Engineer: The target is chromosome partitioning protein ParA: MTTTITFGIQKGGVGKTLTSGVTAYLLSEAGYKVLCVDMDSQGNLTQFISGIDDLSEFENETVLEAIKEQDARPYIKGISENLHLLPSDDYLATIGQFLYQEYDGNRSLALHHTLEPVHKFYDFIIIDTPPALSEQTINALSTSTHVVIMFETSKFCYSAVPRFIDTVLTTKERLNPDLEIAGILRTLADAKRVDSQAMIQLIENEYPNYVFDTVIHRRATTGRLPIYGLVNNSESNQAFSYHKSFVKELMDRVRSEKTNQ

The starting nanobody, numbered sequentially, is: EVQLVESGGGVVQPGGSLRLSCVASRITKLSDSMAWYRQTPGNQRDWLATIIYKSYIFYADSVKGRFTVSRDNAKNTVYLQMNSLRPEDTALYYCRDNLFMYWGQGTLVTVSS

Structure prediction before any mutation:
């Protein structure tokens, strides 16, 4: 049974892409079959997972083409045995025009139909979305079993949470009844800052049943290297300690067979 | 630098079989993500199959059940076994490294009575 997880929020930042990419990597290293889907035209997940900085190398062979053809199979790149990628580049920014003007069918389900031919080959599909509410975000939610709502410990990020939850619930109601919120993940926390700690507690008080116990704290070096550079740099191990805890907690929430519908 | 060389093309009658081979140059090994494409004159290349490592194999609907992709890492070779060939399978067949995006030169397959 494939678990499809969207990482999303309306506010920008590198924490979402790092977390989604490290999650995919850790799951693949645990032996799960993982497909990363980059739905952000900036292509940060693509660069992170592939180690290829020049996105023009993927031109005409991205998730955009897969969606236009309604078939992901030609466009999946094998990064390692169990870690695969459906890449993105800046041309994905034009997808709204295609969906509005040329797509025949429900445009919110375009990604869902694109992934259908490959769905059964993967244990996990990890989808990274742009920081704005967009057709990419709705398409990701419409094909997902779960969403992880990213919360960066800042004042502006807190105000985006209720708006994103409304989008998730509307998508669940209208397009994807099986969609569940896996939880709210607090990221980029600075354990020494009082205002960061206050925001950690505030979100926990407002959403007590949704917040992950794990908090991803800020580290100086983790956002600078592609995933394989981080792995090859001492295997360390400490760089991923918060993410390892998060992935364990995530697995308990998304693979529990005791959870009611 | 990296060269992919296809072989095994030729002329075959409808219903026949061919096995194509693709070998990387002797100074590199095949990537874990390899694919086969074909092209008829005046058209874009059509994707046929992808093999990732040994365990992930995808086929285009037009060839599923008739074509089989495989690889032999010891020989640095990927294969395309083509069965039940039809005249519309006549094309120039290309092997491709789908991770580093190199093309081979192609091998011609002609299916005619």
């Amino acid at each position: 049974m494939t678990t499809t997880i969207t990482f999303g929020i309306q506010k920008g930042g590198v924490g979402k892409t790092l977390t989604s990419g490290v999650t995919a990597y850790l799951l693949s290293e645990a032996g799960y079959k993982v497909l990363c889907v980059d739905m952000d035209s900036q292509g940060n997940l693509t660069q992170f997972i592939s180690g290829i900085d020049d996105l023009s190398e993927f031109e005409n062979e991205t998730v955009l083409e897969a969606i236009k053809e309604q078939d992901a199979r030609p466009y999946i790149k094998g990064i390692s045995e169990n870690l695969h990628l459906l890449p993105s580049d800046d041309y994905l920014a034009t997808i709204g025009q295609f969906l509005y003007q040329e797509y025949d069918g429900n445009r919110s389900l375009a990604l869902h139909h694109t992934l259908e031919p490959v769905h059964k080959f993967y244990d996990f599909i990890i989808i990274d979305t742009p920081p704005a509410l967009s057709e990419q975000t709705i398409n990701a939610l419409s094909t997902s079993t779960h969403v992880v709502i990213m919360f960066e410990t800042s004042k502006f990020c807190y105000s985006a949470v209720p708006r994103f939850i409304d989008t998730v619930l509307t998508t669940k109601e209208r397009l994807n009844p099986d969609l569940e919120i896996a939880g709210i993940l607090r990221t980029l926390a600075d354990a020494k800052r009082v205002d960061s700690q206050a925001m950690i507690q505030l979100i926990e008080n407002e959403y007590p049943n949704y917040v992950f116990d794990t908090v991803i704290h800020r580290r100086a070096t983790t956002g600078r290297l592609p995933i394989y550079g981080l792995v090859n740099n001492s295997e360390s191990n400490q760089a991923f300690s918060y993410h390892k805890s998060f992935v364990k907690e995530l697995m308990d929430r998304v693979r529990s067979e005791k959870t009611n519908q | 630098e990296v060269q992919l060389v296809e072989s095994g093309g030729g002329v075959v009658q409808p219903g026949g079989s061919l096995r194509l081979s693709c070998v990387a140059s002797r100074i590199t090994k095949l990537s874990d993500s390899m694919a086969w494409y074909r092209q008829t004159p005046g058209n874009q290349r059509d994707w046929l199959a992808t093999i990732i490592y040994k365990s992930y194999i995808f086929y285009a609907d037009s060839v599923k059940g008739r074509f089989t992709v495989s690889r032999d890492n010891a020989k640095n070779t990927v294969y395309l076994q083509m069965n039940s060939l039809r005249p519309e399978d006549t094309a120039l067949y290309y092997c491709r490294d789908n991770l580093f995006m190199y093309w081979g030169q192609g091998t011609l397959v002609t299916v005619s009575s």

Analyst: All structures and effects here come from comparing computed models, not from measurements.

Engineer: In the binder, Tyr53 rests against target Glu81, and Ile57 grazes target Phe121. Which way does Tyr53Met+Ile57Lys move binding?

Analyst: Downward, in the prediction. Met53 meets target Ser80 and Glu81, while Lys57 finds no steady partner. Binder Tyr56 gains target Phe121 but loses its hydrogen bond to Asn82, and binder Phe58 leaves target Ile76. Those losses may explain the decline.

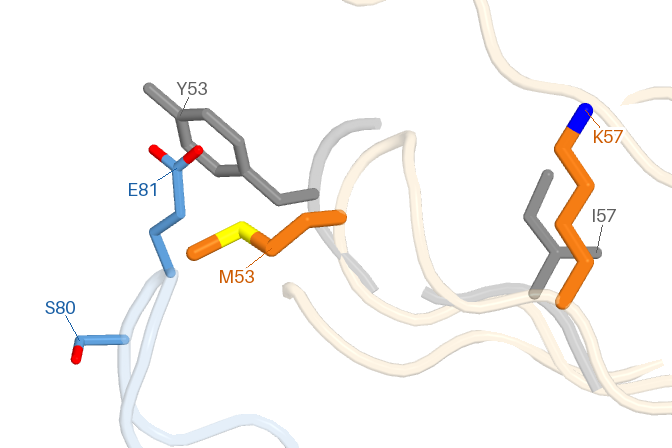
Tyr53Met+Ile57Lys near target Ser80 and Glu81, with old side chains gray, new ones orange and target residues blue. The close-ups each come from a single predicted structure, whose polar contacts are dashed; only those that persist from model to model count as bonds in the text.

Engineer: Binder Ile52 sits against target Gly78 and His84. Does Ile52Leu impair binding?

Analyst: Yes, predicted binding is severely impaired, and the binder cannot be placed reliably. Leucine is similarly hydrophobic but branches differently, so shape probably matters at this CDR2 position.

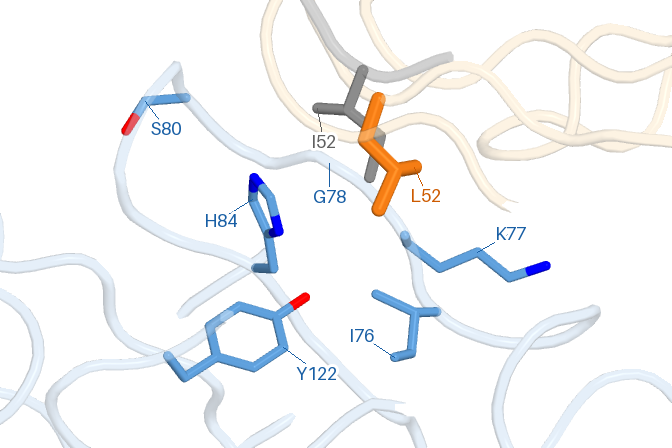
Ile52Leu among target Ile76, Gly78 and His84.

Engineer: Binder Tyr59 hydrogen-bonds to target Arg73 through its backbone. Is Tyr59Asp likely to make the binder stickier?

Analyst: Yes, it is predicted to be stickier and becomes the current lead. The backbone bond survives, and binder Tyr56 picks up target Phe121. Negative charge near Arg73 may help, although no new salt bridge appears.

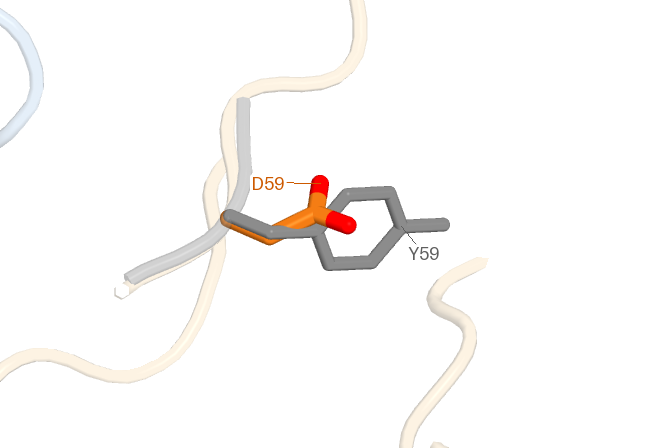
Tyr59Asp, with no target residue close enough to draw.

Engineer: Binder Lys54 has no steady target contact. Does Lys54Ser gain or lose affinity?

Analyst: Neither; predicted affinity is about the same, so the current lead stays. Serine also lacks a partner, which probably explains the indifference.

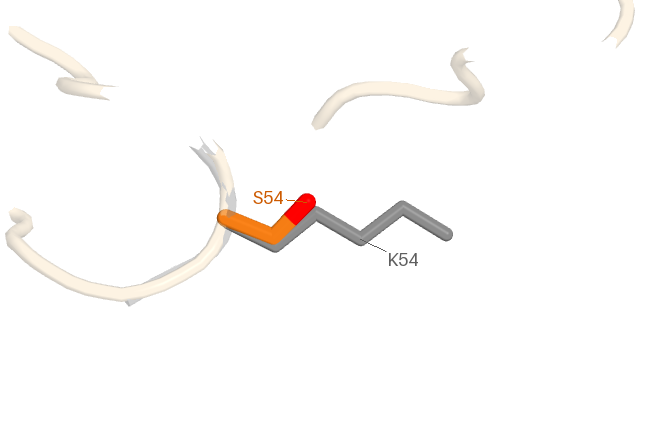
Lys54Ser, with no target residue within drawing range.

Engineer: Binder Tyr56 contacts target Lys33, His84 and Phe121 and hydrogen-bonds to Asn82. In CDR3, Asn98 brushes target Pro74, Ile76 and Lys77. What does Tyr56Arg+Asn98Ser do to the strength of the complex?

Analyst: It greatly weakens the modelled complex, leaving no trustworthy arrangement. Arginine may be unwelcome beside target Lys33, but either substitution could be responsible.

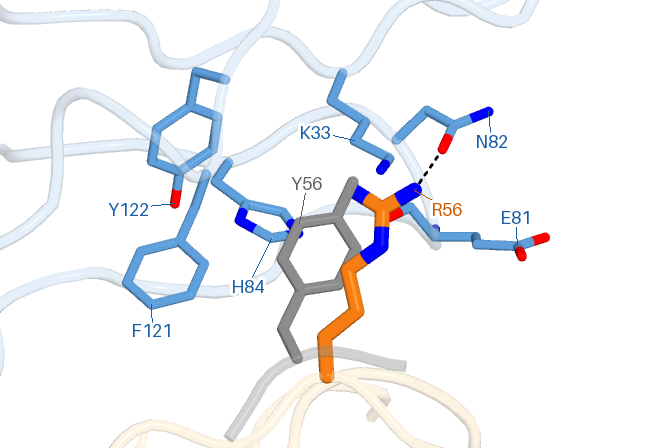
Tyr56Arg near target Lys33, Asn82, His84 and Phe121.

Engineer: Binder Ser55 hydrogen-bonds to target Glu81, while Lys54 remains unengaged. In which direction does Lys54Ser+Ser55Asp shift binding?

Analyst: Sharply downward, by the prediction. Asp55 puts negative charge beside target Glu81, and binder Tyr56 loses target Phe121. Since Lys54Ser alone is neutral, uncompensated repulsion from the aspartate is the likely problem in this setting.

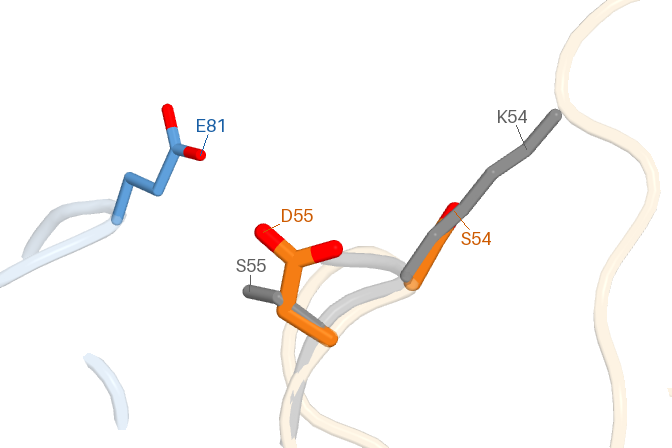
Lys54Ser+Ser55Asp beside target Glu81.

Engineer: Binder Ser55 still has that hydrogen bond, and Leu99 skims target Ile52, Gly78 and Ile79. Does Ser55Arg+Leu99Asp impair binding?

Analyst: Yes, computed binding suffers heavily. Arg55 only brushes target Lys33, Glu81 and Asn82, and Asp99 hardly reaches Gly78. Binder Ser33 and Ile52 both leave target Gly78, which probably outweighs new packing elsewhere. An opposite charge nearby does not guarantee a salt bridge.

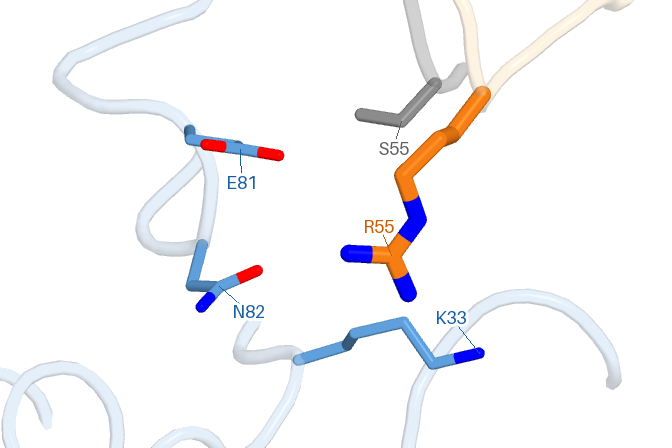
Ser55Arg near target Lys33, Glu81 and Asn82.

Engineer: Binder Thr50 grazes target Arg73, and Arg96 forms a salt bridge with target Glu61 while lying near Lys77. Is Thr50Tyr+Arg96Leu likely to be stickier?

Analyst: No, it is expected to be far less sticky, with no dependable placement. Leucine cannot keep the salt bridge, and tyrosine may crowd the interface; their effects cannot be separated.

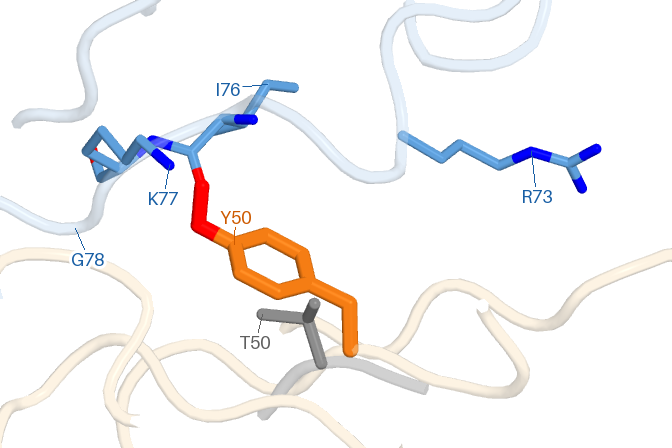
Thr50Tyr near target Arg73, Ile76, Lys77 and Gly78.

Engineer: Binder Phe58 lies against target Arg73, Ile76 and Phe121, with Thr50 at the edge of Arg73. Tell me whether Thr50Ser+Phe58Leu gains or loses affinity.

Analyst: It loses much of its predicted affinity. Leu58 keeps those partners, Ser50 has none, and binder Tyr56 loses its bond to target Asn82. The smaller side chains plausibly fill this patch less well.

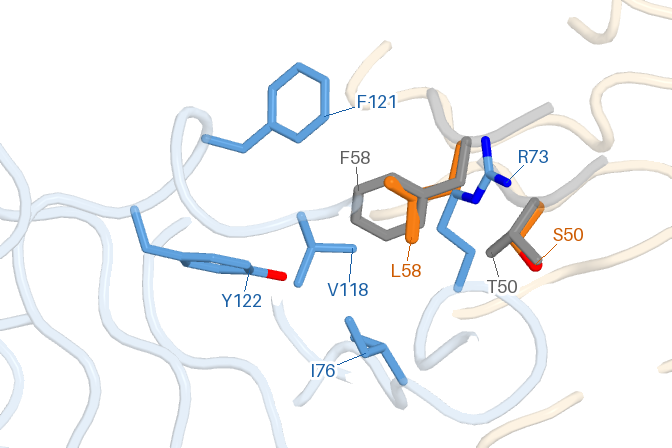
Thr50Ser+Phe58Leu near target Arg73, Ile76 and Phe121.

Engineer: Binder Tyr53 leans on target Glu81, and Tyr56 engages target Lys33, Asn82, His84 and Phe121. What does Tyr53Gly+Tyr56Ile do to the complex?

Analyst: It strengthens the predicted complex and joins Tyr59Asp in the current lead. Gly53 scarcely reaches Glu81, and Ile56 keeps Lys33 and His84. Binder Asp32 gains target Ser80, and binder Phe58 gains target Val118. Removing two bulky rings may let neighbours settle closer, though neither substitution earns separate credit.

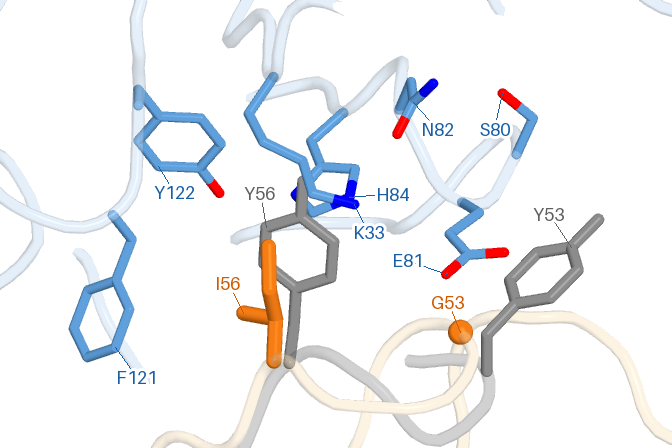
Tyr53Gly+Tyr56Ile near target Lys33, Ser80, Glu81 and His84.

Engineer: Binder Phe58 now touches target Arg73, Ile76, Val118, Phe121 and Tyr122, while binder Ile52 still meets Gly78 and His84. Which way does Ile52Tyr+Phe58Tyr move binding?

Analyst: Steeply downward in the model, with no reliable docking. A ring at 52 may be too large, or a hydroxyl at 58 costly to bury in mostly hydrophobic surroundings.

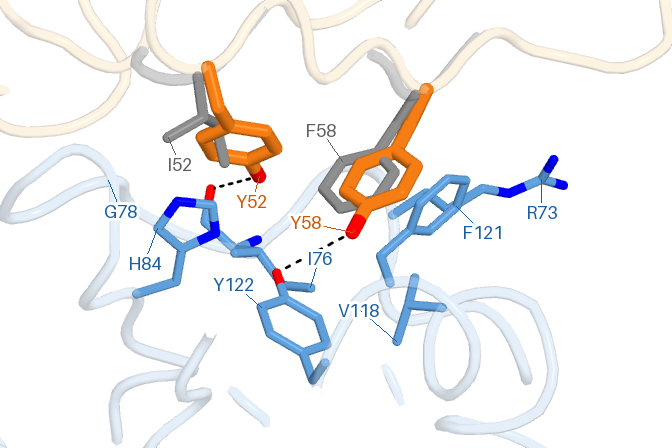
Ile52Tyr+Phe58Tyr among target Ile76, Gly78, His84 and Phe121.

Engineer: Binder Ile52 and Ile56 share target His84 and touch Gly78 and Lys33, respectively. Does Ile52Glu+Ile56Phe impair binding?

Analyst: Yes, predicted binding falls greatly. Glu52 keeps His84 and hydrogen-bonds to the target's Gly78 backbone, while Phe56 trades target Lys33 for Phe121 and Tyr122. These contacts do not explain the fall, though burying a charge could be expensive.

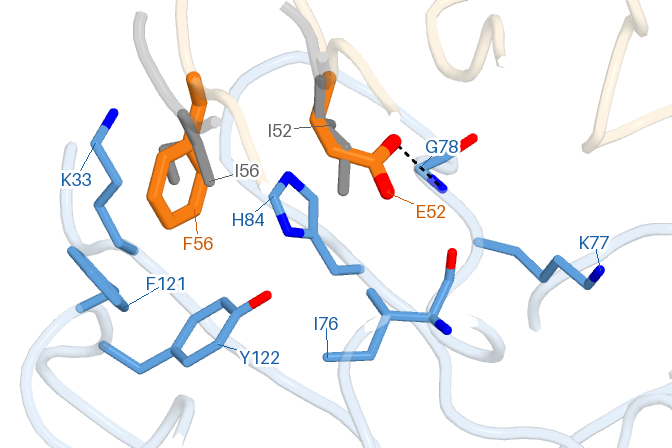
Ile52Glu+Ile56Phe near target Lys33, Gly78, His84 and Tyr122.

Engineer: Binder Leu99 lightly touches target Ile52, Gly78 and Ile79, and Met101 rests on target Glu57. Is Leu99Gln+Met101Asn likely to be stickier?

Analyst: No, it is predicted to be less sticky. Gln99 meets target Gly78 and hydrogen-bonds to the Ile79 backbone, but Asn101 only skims target Glu57 and Lys77. The new bond may not repay the lost methionine packing.

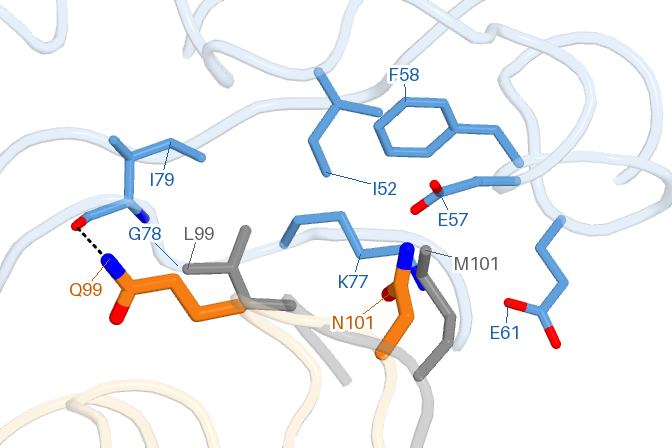
Leu99Gln+Met101Asn near target Glu57, Lys77, Gly78 and Ile79.

Engineer: In CDR1, Asp32 contacts target Ser80, while binder Asn98 makes a backbone hydrogen bond to target Lys77. Does Asp32Arg+Asn98Asp gain or lose affinity?

Analyst: Computed affinity drops a long way. Arg32 keeps Ser80, but Asp98 loses the bond and sits near target Glu61. Binder Ser33 also loses its bond to target Gly78. Repulsion and lost hydrogen bonds probably both contribute.

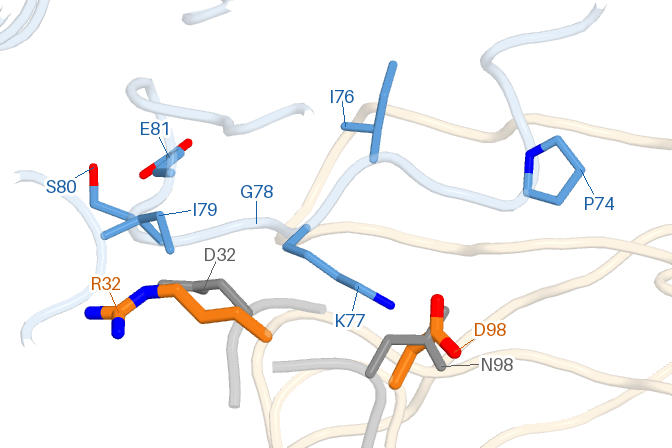
Asp32Arg+Asn98Asp near target Lys77, Gly78 and Ser80.

Engineer: Binder Ser33 lies on target Gly78 and bonds to its backbone, and binder Phe58 fills the patch around target Phe121. What does Ser33Asp+Phe58Lys do to the complex?

Analyst: It drastically weakens the predicted complex, and no convincing arrangement emerges. Both substitutions put charge at packed positions, where shedding water is probably costly.

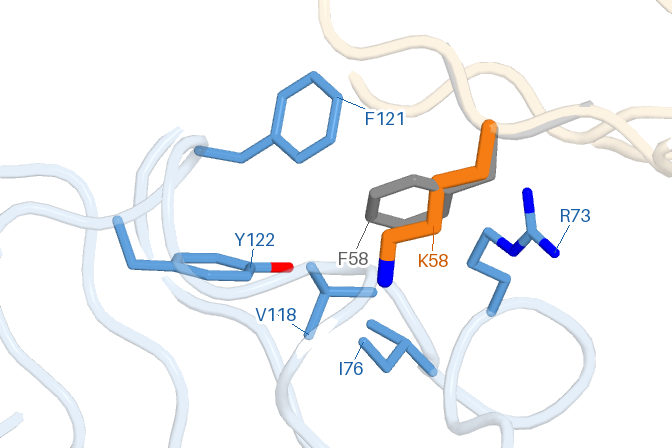
Phe58Lys, laid onto the earlier design's pose, near target Arg73, Ile76, Val118, Phe121 and Tyr122.

Engineer: Binder Asp32 touches target Ser80, and Ser55 now has no steady partner. In which direction does Asp32Pro+Ser55Asp shift binding?

Analyst: Upward: predicted binding improves, making this variant the current lead. Pro32 contacts target Ile79 and Ser80. Asp55 again neighbours target Glu81, but now forms a salt bridge with target Lys33 that may offset the repulsion. Proline may also steady CDR1, so the credit cannot be divided.

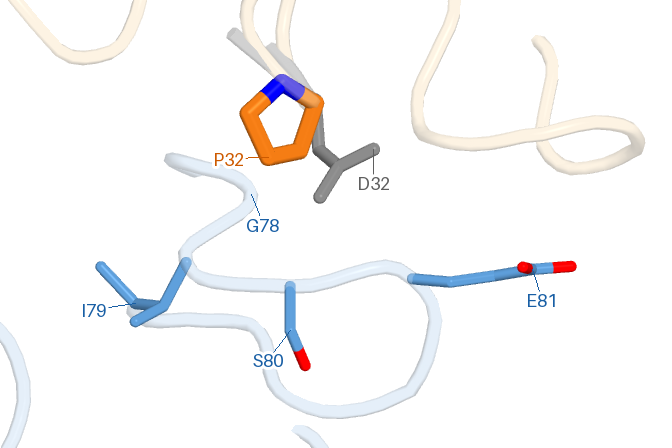
Asp32Pro near target Gly78, Ile79, Ser80 and Glu81.

Engineer: Which design is best overall?

Analyst: The one carrying Asp32Pro+Tyr53Gly+Ser55Asp+Tyr56Ile+Tyr59Asp, which has a confidently modelled interface and is predicted to bind far better than the start: EVQLVESGGGVVQPGGSLRLSCVASRITKLSPSMAWYRQTPGNQRDWLATIIGKDIIFDADSVKGRFTVSRDNAKNTVYLQMNSLRPEDTALYYCRDNLFMYWGQGTLVTVSS

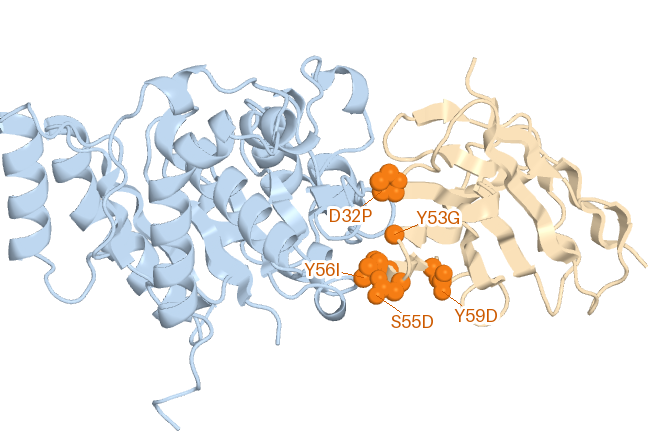
The final complex, with the target pale blue, the binder pale orange and side chains that differ from the start as orange spheres.

Engineer: What does this target want from a binder?

Analyst: The predictions favor a closely fitted hydrophobic core in CDR2: Ile52 against target Gly78 and His84, Ile56 against Lys33, His84 and Phe121, and Phe58 in the patch around Ile76, Val118 and Phe121. Around that core, they favor small, polar Ser33 bonding to target Gly78, Pro32 on Ile79 and Ser80, neutral Asn98 by Lys77, and Met101 on target Glu57 and Phe58.

Binder Asp55, Asp61 and Arg96 pair with target Lys33, Arg73 and Glu61, respectively. Aspartate at binder position 59 is the only improvement isolated on its own.

The predictions argue against reshaping binder Ile52, even to leucine. Paired substitutions also suggest avoiding charge in the core, replacement of binder Phe58, and acids beside target Glu61 or Glu81 without a positive partner.